Interviewer: The target is Mini-ribonuclease 3 from Kosmotoga olearia: MSDFENFFRTDIVPEELSIDSLSFVGDAVYSLYFRIKTLRSAKRRTGYQHNLTLLYVEAKGQRKALEVIEKFLSEEERIIVRRGYNSRGARKRGDDENYKCATALEALVGYLFLKGRYRRLEELLEKVENDVSSWKKCAERDSKT

The starting design is a 79-residue minibinder: SEEEELAIMLEDWQEIEKETEDAIGRLEKLYGEVFKRYEEEGTEALARSLESLAGGIAFLSAFLQKVRAKLAEIRAAMQ

Predicted starting complex, target first:
Amino acid sequence: MSDFENFFRTDIVPEELSIDSLSFVGDAVYSLYFRIKTLRSAKRRTGYQHNLTLLYVEAKGQRKALEVIEKFLSEEERIIVRRGYNSRGARKRGDDENYKCATALEALVGYLFLKGRYRRLEELLEKVENDVSSWKKCAERDSKT
Amino acid sequence: SEEEELAIMLEDWQEIEKETEDAIGRLEKLYGEVFKRYEEEGTEALARSLESLAGGIAFLSAFLQKVRAKLAEIRAAMQ
Repeated sequence: MSDFENFFRTDIVPEELSIDSLSFVGDAVYSLYFRIKTLRSAKRRTGYQHNLTLLYVEAKGQRKALEVIEKFLSEEERIIVRRGYNSRGARKRGDDENYKCATALEALVGYLFLKGRYRRLEELLEKVENDVSSWKKCAERDSKT
Repeated sequence: SEEEELAIMLEDWQEIEKETEDAIGRLEKLYGEVFKRYEEEGTEALARSLESLAGGIAFLSAFLQKVRAKLAEIRAAMQ
């Protein structure tokens, strides 16, 4: 596959929106998704359940989320992730690796959302949700000390 | 108790309302920025960007209406 074919695929980045704009949208969409999901699974919010949304939406949690889904991404999606990771906005946020990964994930979420690919977006974020169950157990142990 | 459960539900759904409004606000901000460029340049790419943003706003606005209906339901149950 030639470099020209990869070049044309990167040109499908939607609609003159910058990668930082996609991340801006994706930040809000990602946070909303997990706010809703934590509501459904934690009726009464006991112990650290109240803070479970925070675990998903902090940069460290978003880095882990990206690591979970990375092997499932299409070539098109990987291009968006790479651009978000290398963006100027990612570098301005502080902790280099966590914020670079968080920006990459947010850019992907914004991209899929604005493309109207809601089922694909949900599919990827469900993988994040399913993996973070072990993180719940870890948070619960820490609260018992 | 039933009263404690309703209070938790109210707080949770109010937070969902705020986050939905924030998402809409971000899309509206970008829409305004792209629209200014569209008025000057008039390209098909800018028109498609506006369509994408409008679609996102419409999706979240419909969701927001459902969130507000749920809040009204919870508040009625609390009276």

Where do they meet?

Designer: Two binder helices cover a largely helical site. The first runs across target Phe24, Val25, Ala28, Arg35, Ile36 and Leu39, while the second meets target Glu16, Leu17, Leu32, Phe113, Leu114 and Tyr118. All structures and binding effects here are computed predictions rather than measurements.

Interviewer: What happens with Glu19Gly + Ala23Val + Phe63Leu in the binder?

Designer: Binder Glu19 forms a salt bridge with target Arg35, Ala23 grazes target Ala28, and Phe63 rests on target Leu32 and Ile36. Predicted binding is about unchanged, so the start remains the current lead. Val23 fits against target Ala28 and Val29, but the bridge disappears and Leu63 makes little contact. Gains and losses may cancel.

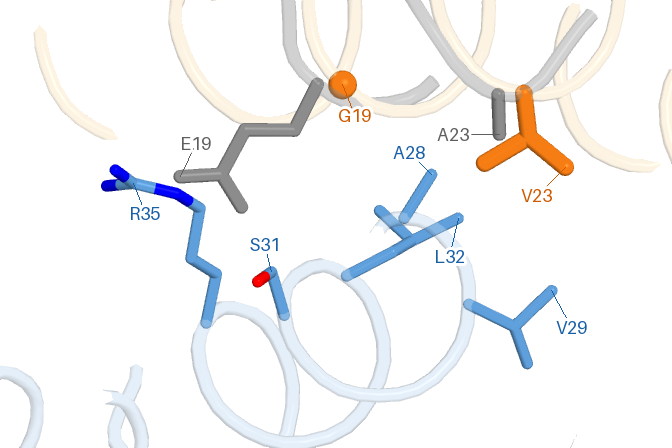
Glu19Gly and Ala23Val near target Ala28, Val29, Leu32 and Arg35, with old side chains gray, new ones orange and target residues blue. Here and below, any dashes link polar atoms that lie close in one sampled model; the text goes by what most predictions agree on, which may be fewer bonds.

Interviewer: And Ile8Leu + Leu30Ala + Leu60Ala?

Designer: Binder Ile8 skims target Arg44, Leu30 lies against target Ser21 and Phe24, and Leu60 meets target Phe113. This mutant is expected to be a far weaker binder, with no reliable bound arrangement. Shortening two leucines probably strips hydrophobic contact from both helices, though no change is isolated.

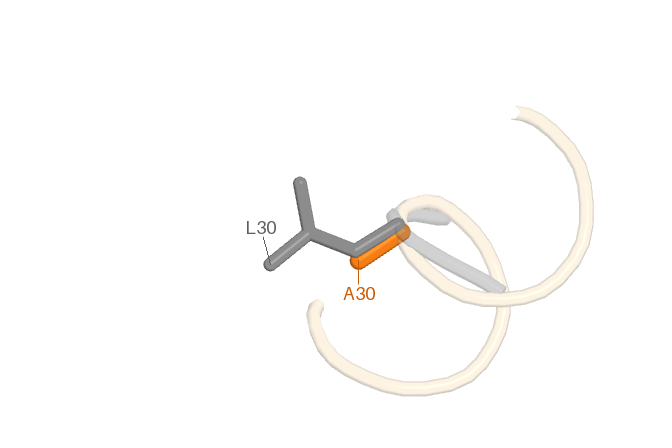
Leu30Ala, with the earlier binder superimposed on the mutant's pose.

Interviewer: What about Leu46Lys + Gly56Trp?

Designer: Binder Leu46 and Gly56 lightly contact target Glu16 and Phe113, respectively. The pair is predicted to diminish binding sharply, and the binder's placement becomes uncertain. Tryptophan may not fit where glycine lets the helix approach closely, although the lysine could also contribute.

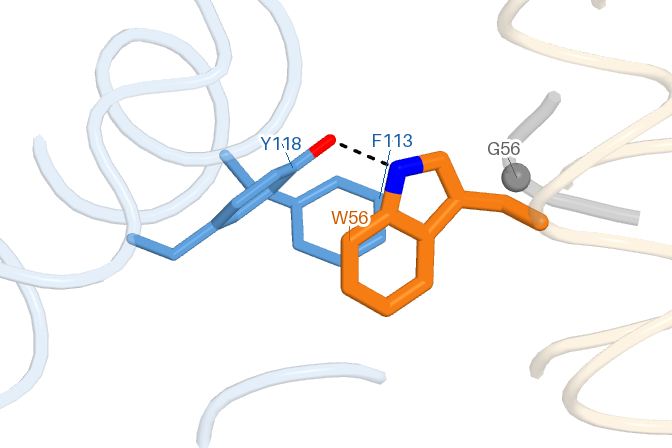
Gly56Trp beside target Phe113 and Tyr118.

Interviewer: How does Ser52Asp fare alone?

Designer: Binder Ser52 sits against target Leu114. Aspartate is predicted to diminish binding greatly. There is no trustworthy pose to inspect, but burying a negative charge beside a leucine is probably costly, since the carboxylate must shed its surrounding water.

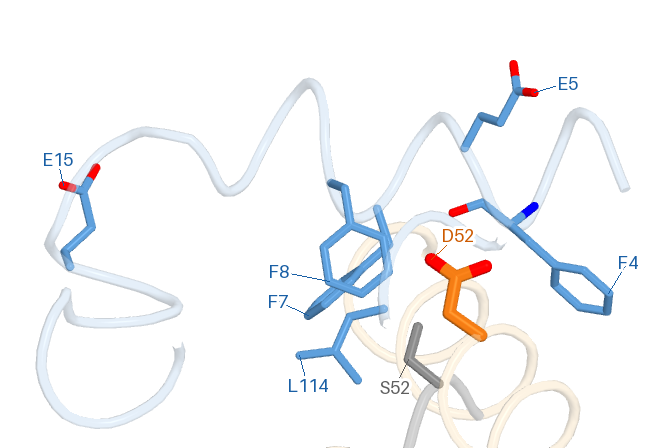
Ser52Asp with target Phe4, Phe7, Phe8, Glu15 and Leu114.

Interviewer: What of Glu19Gln + Gly55Trp + Phe59Asn?

Designer: Binder Glu19 pairs with target Arg35, Gly55 just reaches target Tyr118, and Phe59 nestles against target Phe113 and Tyr118. The mutant is expected to be a weaker binder. Gln19 keeps contact without the salt bridge, Trp55 meets target Gly116 and Tyr118, and Asn59 only brushes that tyrosine. Losing the Phe59 ring plausibly outweighs the added tryptophan.

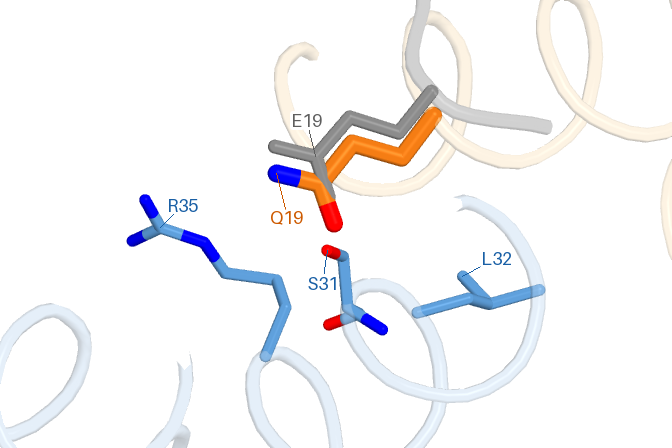
Glu19Gln near target Ser31, Leu32 and Arg35.

Interviewer: And Glu15Asp + Glu19Gly + Ala23Val?

Designer: Both binder glutamates form salt bridges with target Arg35, while Ala23 grazes target Ala28. This mutant is expected to be a stronger binder and becomes the current lead. Both bridges go, but Val23 settles against target Ala28 and Val29, suggesting that hydrophobic fit matters more here. The earlier combination containing Gly19 and Val23 differs at both 15 and 63, so the advantage could come from adding Asp15 or keeping Phe63.

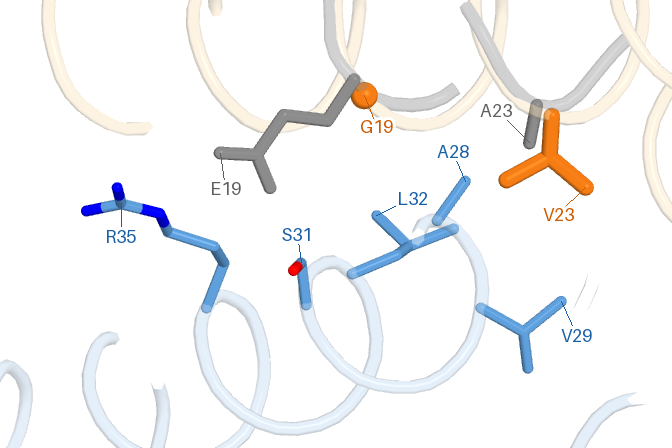
Glu19Gly and Ala23Val facing target Ala28, Val29, Leu32 and Arg35.

Interviewer: From that design, what does Val23Leu + Leu30Gln + Leu53Trp do?

Designer: Binder Val23 contacts target Ala28 and Val29, Leu30 covers target Ser21 and Phe24, and Leu53 meets target Leu114. Together the changes are predicted to diminish binding severely, leaving no dependable pose. Two larger side chains may crowd the interface while glutamine makes a hydrophobic contact polar.

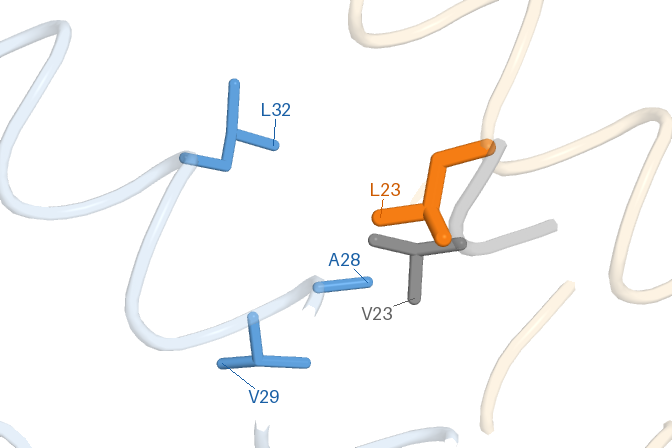
Val23Leu near target Ala28, Val29 and Leu32.

Interviewer: How about Asp12Leu + Ala45Ile + Phe59Trp?

Designer: Binder Asp12 touches target Leu39 and pairs with target Arg45, Ala45 meets target Glu16, and Phe59 lies on target Phe113 and Tyr118. A much weaker binder is expected. Leu12 contacts target Leu39 and Thr46, Ile45 target Pro14, and Trp59 target Phe4. The binder shifts and its Leu30 loses both partners, perhaps because the added bulk cannot fit the original arrangement.

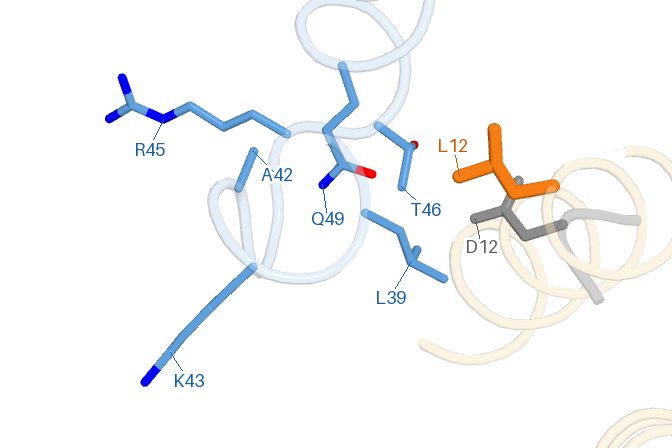
Asp12Leu among target Leu39, Arg45 and Thr46.

Interviewer: And Gly19Phe?

Designer: Binder Gly19 has only faint contact with target Leu32. Predicted binding stays about level, so glycine remains. The ring lies against target Leu32 and Arg35, but position 19 seems to tolerate very different sizes without much reward for extra contact.

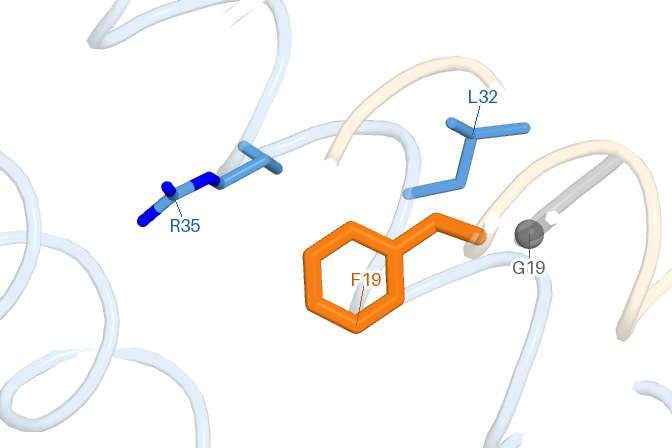
Gly19Phe beside target Leu32 and Arg35.

Interviewer: What follows from Trp13Thr + Ile16Val?

Designer: Binder Trp13 leans on target Leu39, and Ile16 on target Arg35 and Ile36. The mutant is expected to bind about as well, and the current lead stays. Thr13 hardly reaches its partner, whereas Val16 keeps both. The large ring appears dispensable, perhaps helped by new hydrogen bonds from binder Glu11 and Asp12 to target His50 and Gln49.

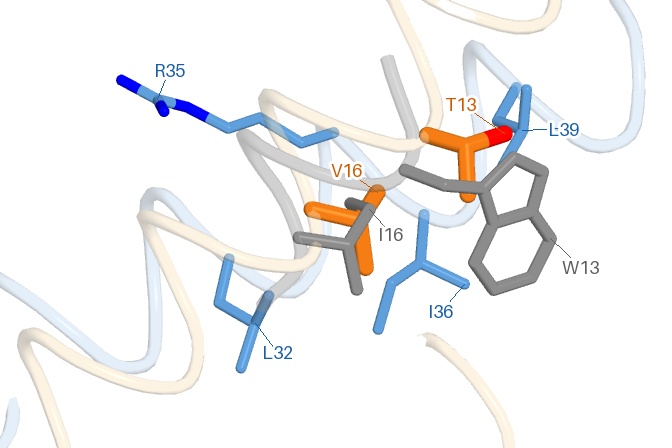
Trp13Thr and Ile16Val with target Leu32, Arg35, Ile36 and Leu39.

Interviewer: What about Val34Trp?

Designer: Binder Val34 skims target Leu17. Tryptophan is predicted to diminish binding. It presses against target Glu16 and Leu17, but the binder moves and its Arg37 loses a salt bridge to target Glu16. Accommodating the ring apparently costs more elsewhere than it gains locally.

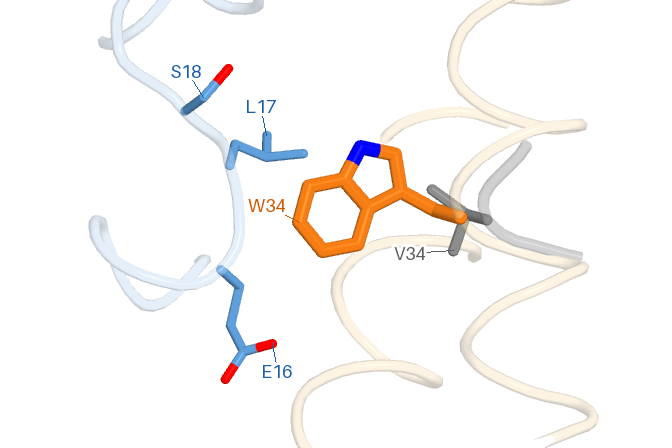
Val34Trp near target Glu16, Leu17 and Ser18.

Interviewer: And Ser52Met?

Designer: In the current lead, Ser52 hydrogen-bonds to the backbone of target Leu114. Methionine is predicted to boost binding and is carried forward. It reaches target Pro14 and Lys115, while binder Leu53 gains contact with target Leu17. A flexible, uncharged side chain probably suits this partly hydrophobic patch where aspartate does not.

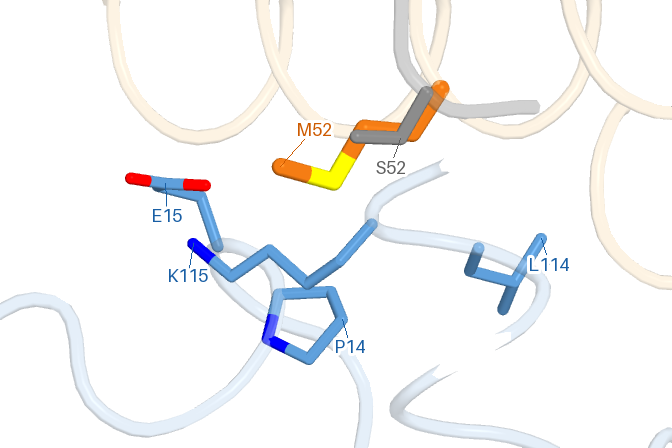
Ser52Met with target Pro14, Glu15, Leu114 and Lys115.

Interviewer: How does Leu27Ile + Lys29Phe compare?

Designer: Binder Leu27 touches target Val25, and Lys29 lies along target Phe24. This mutant is expected to be a slightly stronger binder and becomes the current lead. Ile27 spans target Val25 and Leu114, while Phe29 only grazes target Phe24. The isoleucine's extra contact may help, but the two contributions are not separated.

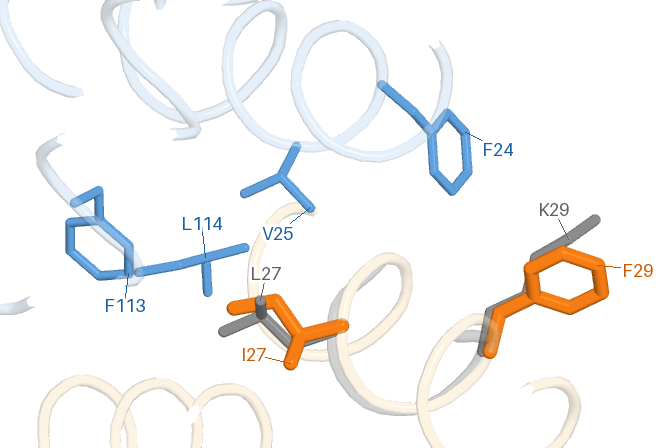
Leu27Ile and Lys29Phe near target Phe24, Val25, Phe113 and Leu114.

Interviewer: What if Met52Ser puts the serine back?

Designer: Binder Met52 now rests on target Leu114. The reversal leaves predicted binding roughly unchanged, and methionine stays. Serine again hydrogen-bonds to that leucine's backbone, which may compensate. Methionine's earlier advantage therefore seems to depend on the surrounding sequence.

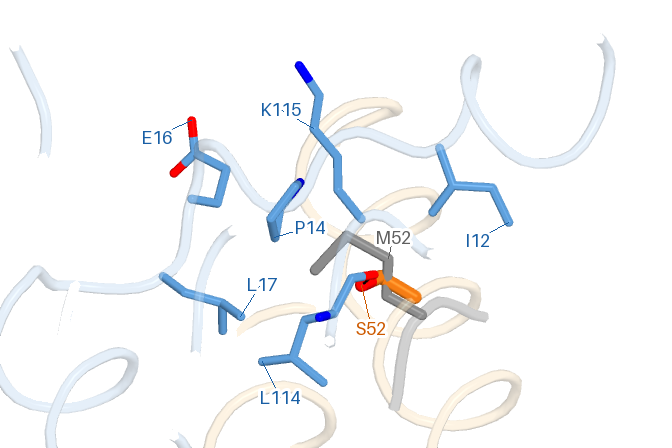
Met52Ser with target Pro14, Leu17, Leu114 and Lys115.

Interviewer: And Asp12Glu + Val23Met?

Designer: Binder Asp12 contacts target Leu39, and Val23 sits on target Ala28 and Val29. The pair is predicted to diminish binding greatly. Glu12 adds a hydrogen bond to the backbone of target Arg40, and Met23 extends to target Leu32 and Phe113. However, binder Trp13 loses target Leu39, and Ile27 loses target Leu114. The longer side chains may disturb their neighbours' fit.

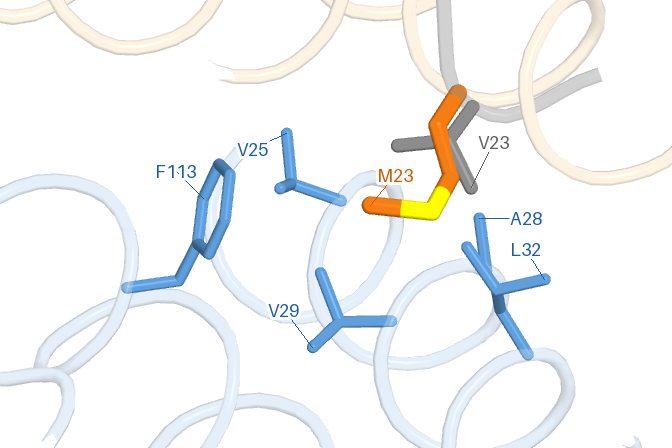
Val23Met among target Val25, Ala28, Val29, Leu32 and Phe113.

Interviewer: What does Ile8Gln + Asp15Thr + Leu30Tyr do?

Designer: In the current lead, Ile8 meets target Thr46, Asp15 forms a salt bridge with target Arg35, and Leu30 covers target Ser21 and Phe24. A far weaker binder is expected. Gln8 has no consistent partner, Thr15 touches the arginine without pairing charges, and Tyr30 keeps the leucine's partners. Those contacts do not readily explain so large a drop.

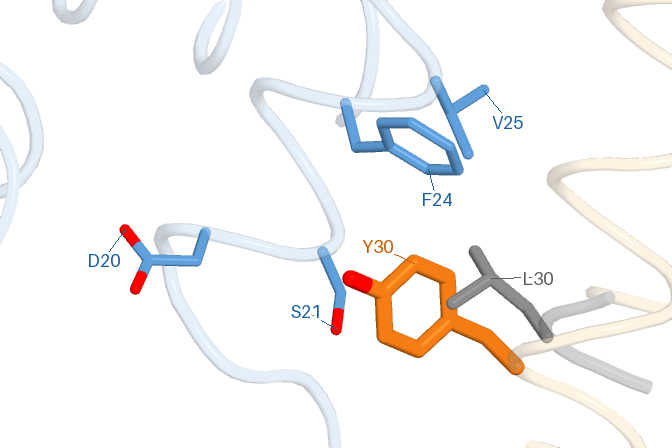
Leu30Tyr near target Asp20, Ser21, Phe24 and Val25.

Interviewer: How about Ser49Tyr?

Designer: Binder Ser49 hydrogen-bonds to the backbone of target Glu16. Little difference in binding is predicted, so serine stays. Tyr49 merely brushes target Ser21 as the binder shifts. A new salt bridge between binder Asp12 and target Arg45 may help offset the lost contacts.

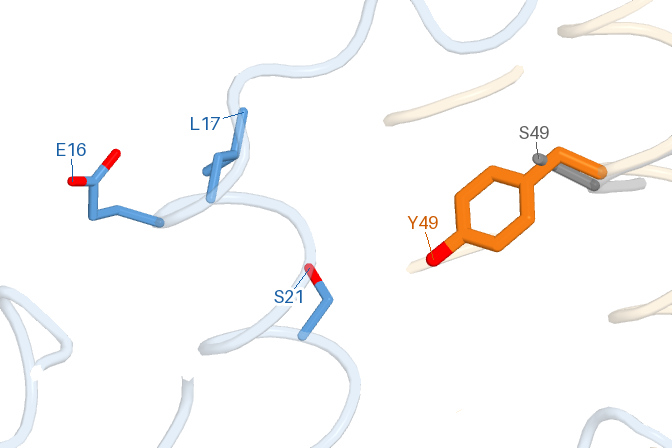
Ser49Tyr beside target Glu16, Leu17 and Ser21.

Interviewer: And Asp15Tyr + Thr20Val + Arg48Tyr?

Designer: Binder Asp15 pairs with target Arg35, Thr20 skims target Leu32, and Arg48 has no lasting contact. Expected binding is much the same, and the current lead stands. Tyr15 meets target Arg35, Gln49 and His50, Val20 target Leu32, and Tyr48 target Ile12. These gains may only balance losing the salt bridge and binder Ile27's contact with target Leu114.

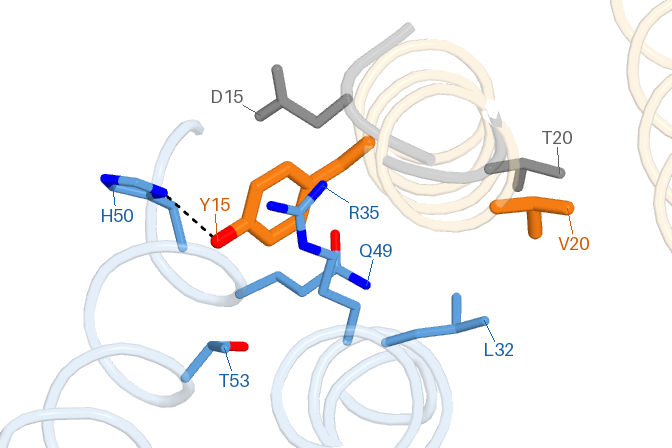
Asp15Tyr and Thr20Val with target Leu32, Arg35, Gln49 and His50.

Interviewer: What about Phe29Ser + Ser49Tyr?

Designer: Binder Phe29 grazes target Phe24, and Ser49 bonds to the backbone of target Glu16. The combination is predicted to diminish binding. Ser29 lacks a steady partner, and Tyr49 hydrogen-bonds to the backbone of target Val13 and Glu15. Binder Leu30 loses target Phe24, and Leu53 loses target Leu17. Since Ser49Tyr alone is roughly neutral, Phe29Ser is the likely cause, at least alongside that tyrosine.

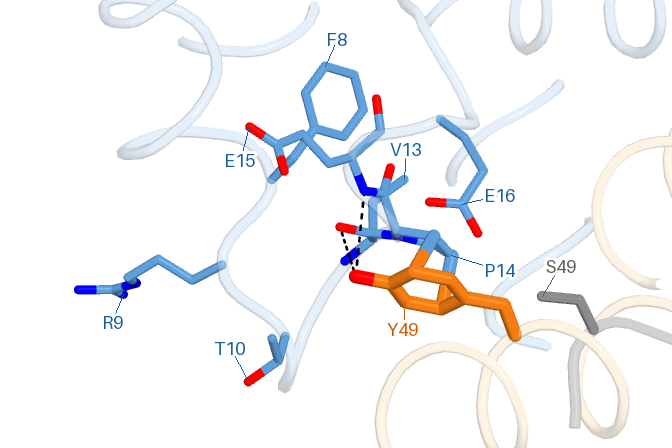
Ser49Tyr near target Val13, Pro14, Glu15 and Glu16.

Interviewer: Which design ranks highest overall?

Designer: The one carrying Glu15Asp + Glu19Gly + Ala23Val + Leu27Ile + Lys29Phe + Ser52Met, which is expected to be a far stronger binder than the start and has a confidently modelled interface: SEEEELAIMLEDWQDIEKGTEDVIGRIEFLYGEVFKRYEEEGTEALARSLEMLAGGIAFLSAFLQKVRAKLAEIRAAMQ

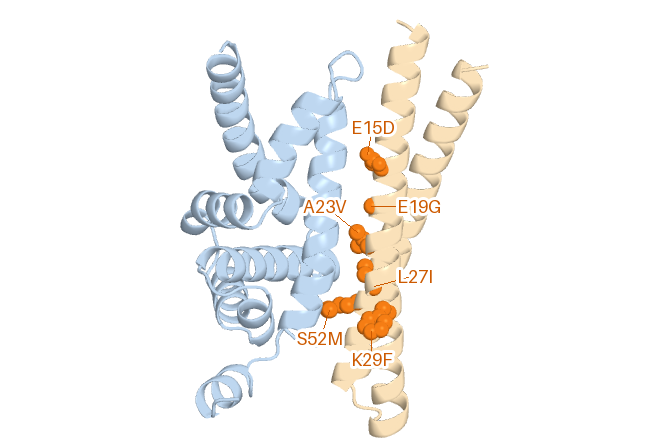
The whole final complex, with the target pale blue, the binder pale orange and side chains differing from the start as orange spheres.

Interviewer: So what does this target want from a binder?

Designer: The predictions favor closely fitted hydrophobic side chains on both helices. On the first, binder Ile16 meets target Leu32, Arg35, Ile36 and Leu39, a compact Val23 fits target Ala28 and Val29, Ile27 spans target Val25 and Leu114, and Leu30 covers target Ser21 and Phe24. Binder Arg26, never varied, adds a salt bridge to target Asp27. On the second, an uncharged residue at 52 joins Leu53 against target Leu114, Phe59 and Leu60 cover target Phe113, and Phe63 meets target Ile36.

Binder positions 13, 15 and 19 appear more forgiving. The predictions disfavor aspartate at 52 and tryptophan at 34. With less certainty, because the changes come in groups, they also disfavor replacing binder Leu30, Phe59 or Leu60, enlarging Val23 or Gly56, and putting serine at 29. Extra contacts seem worth little when they unseat the existing ones.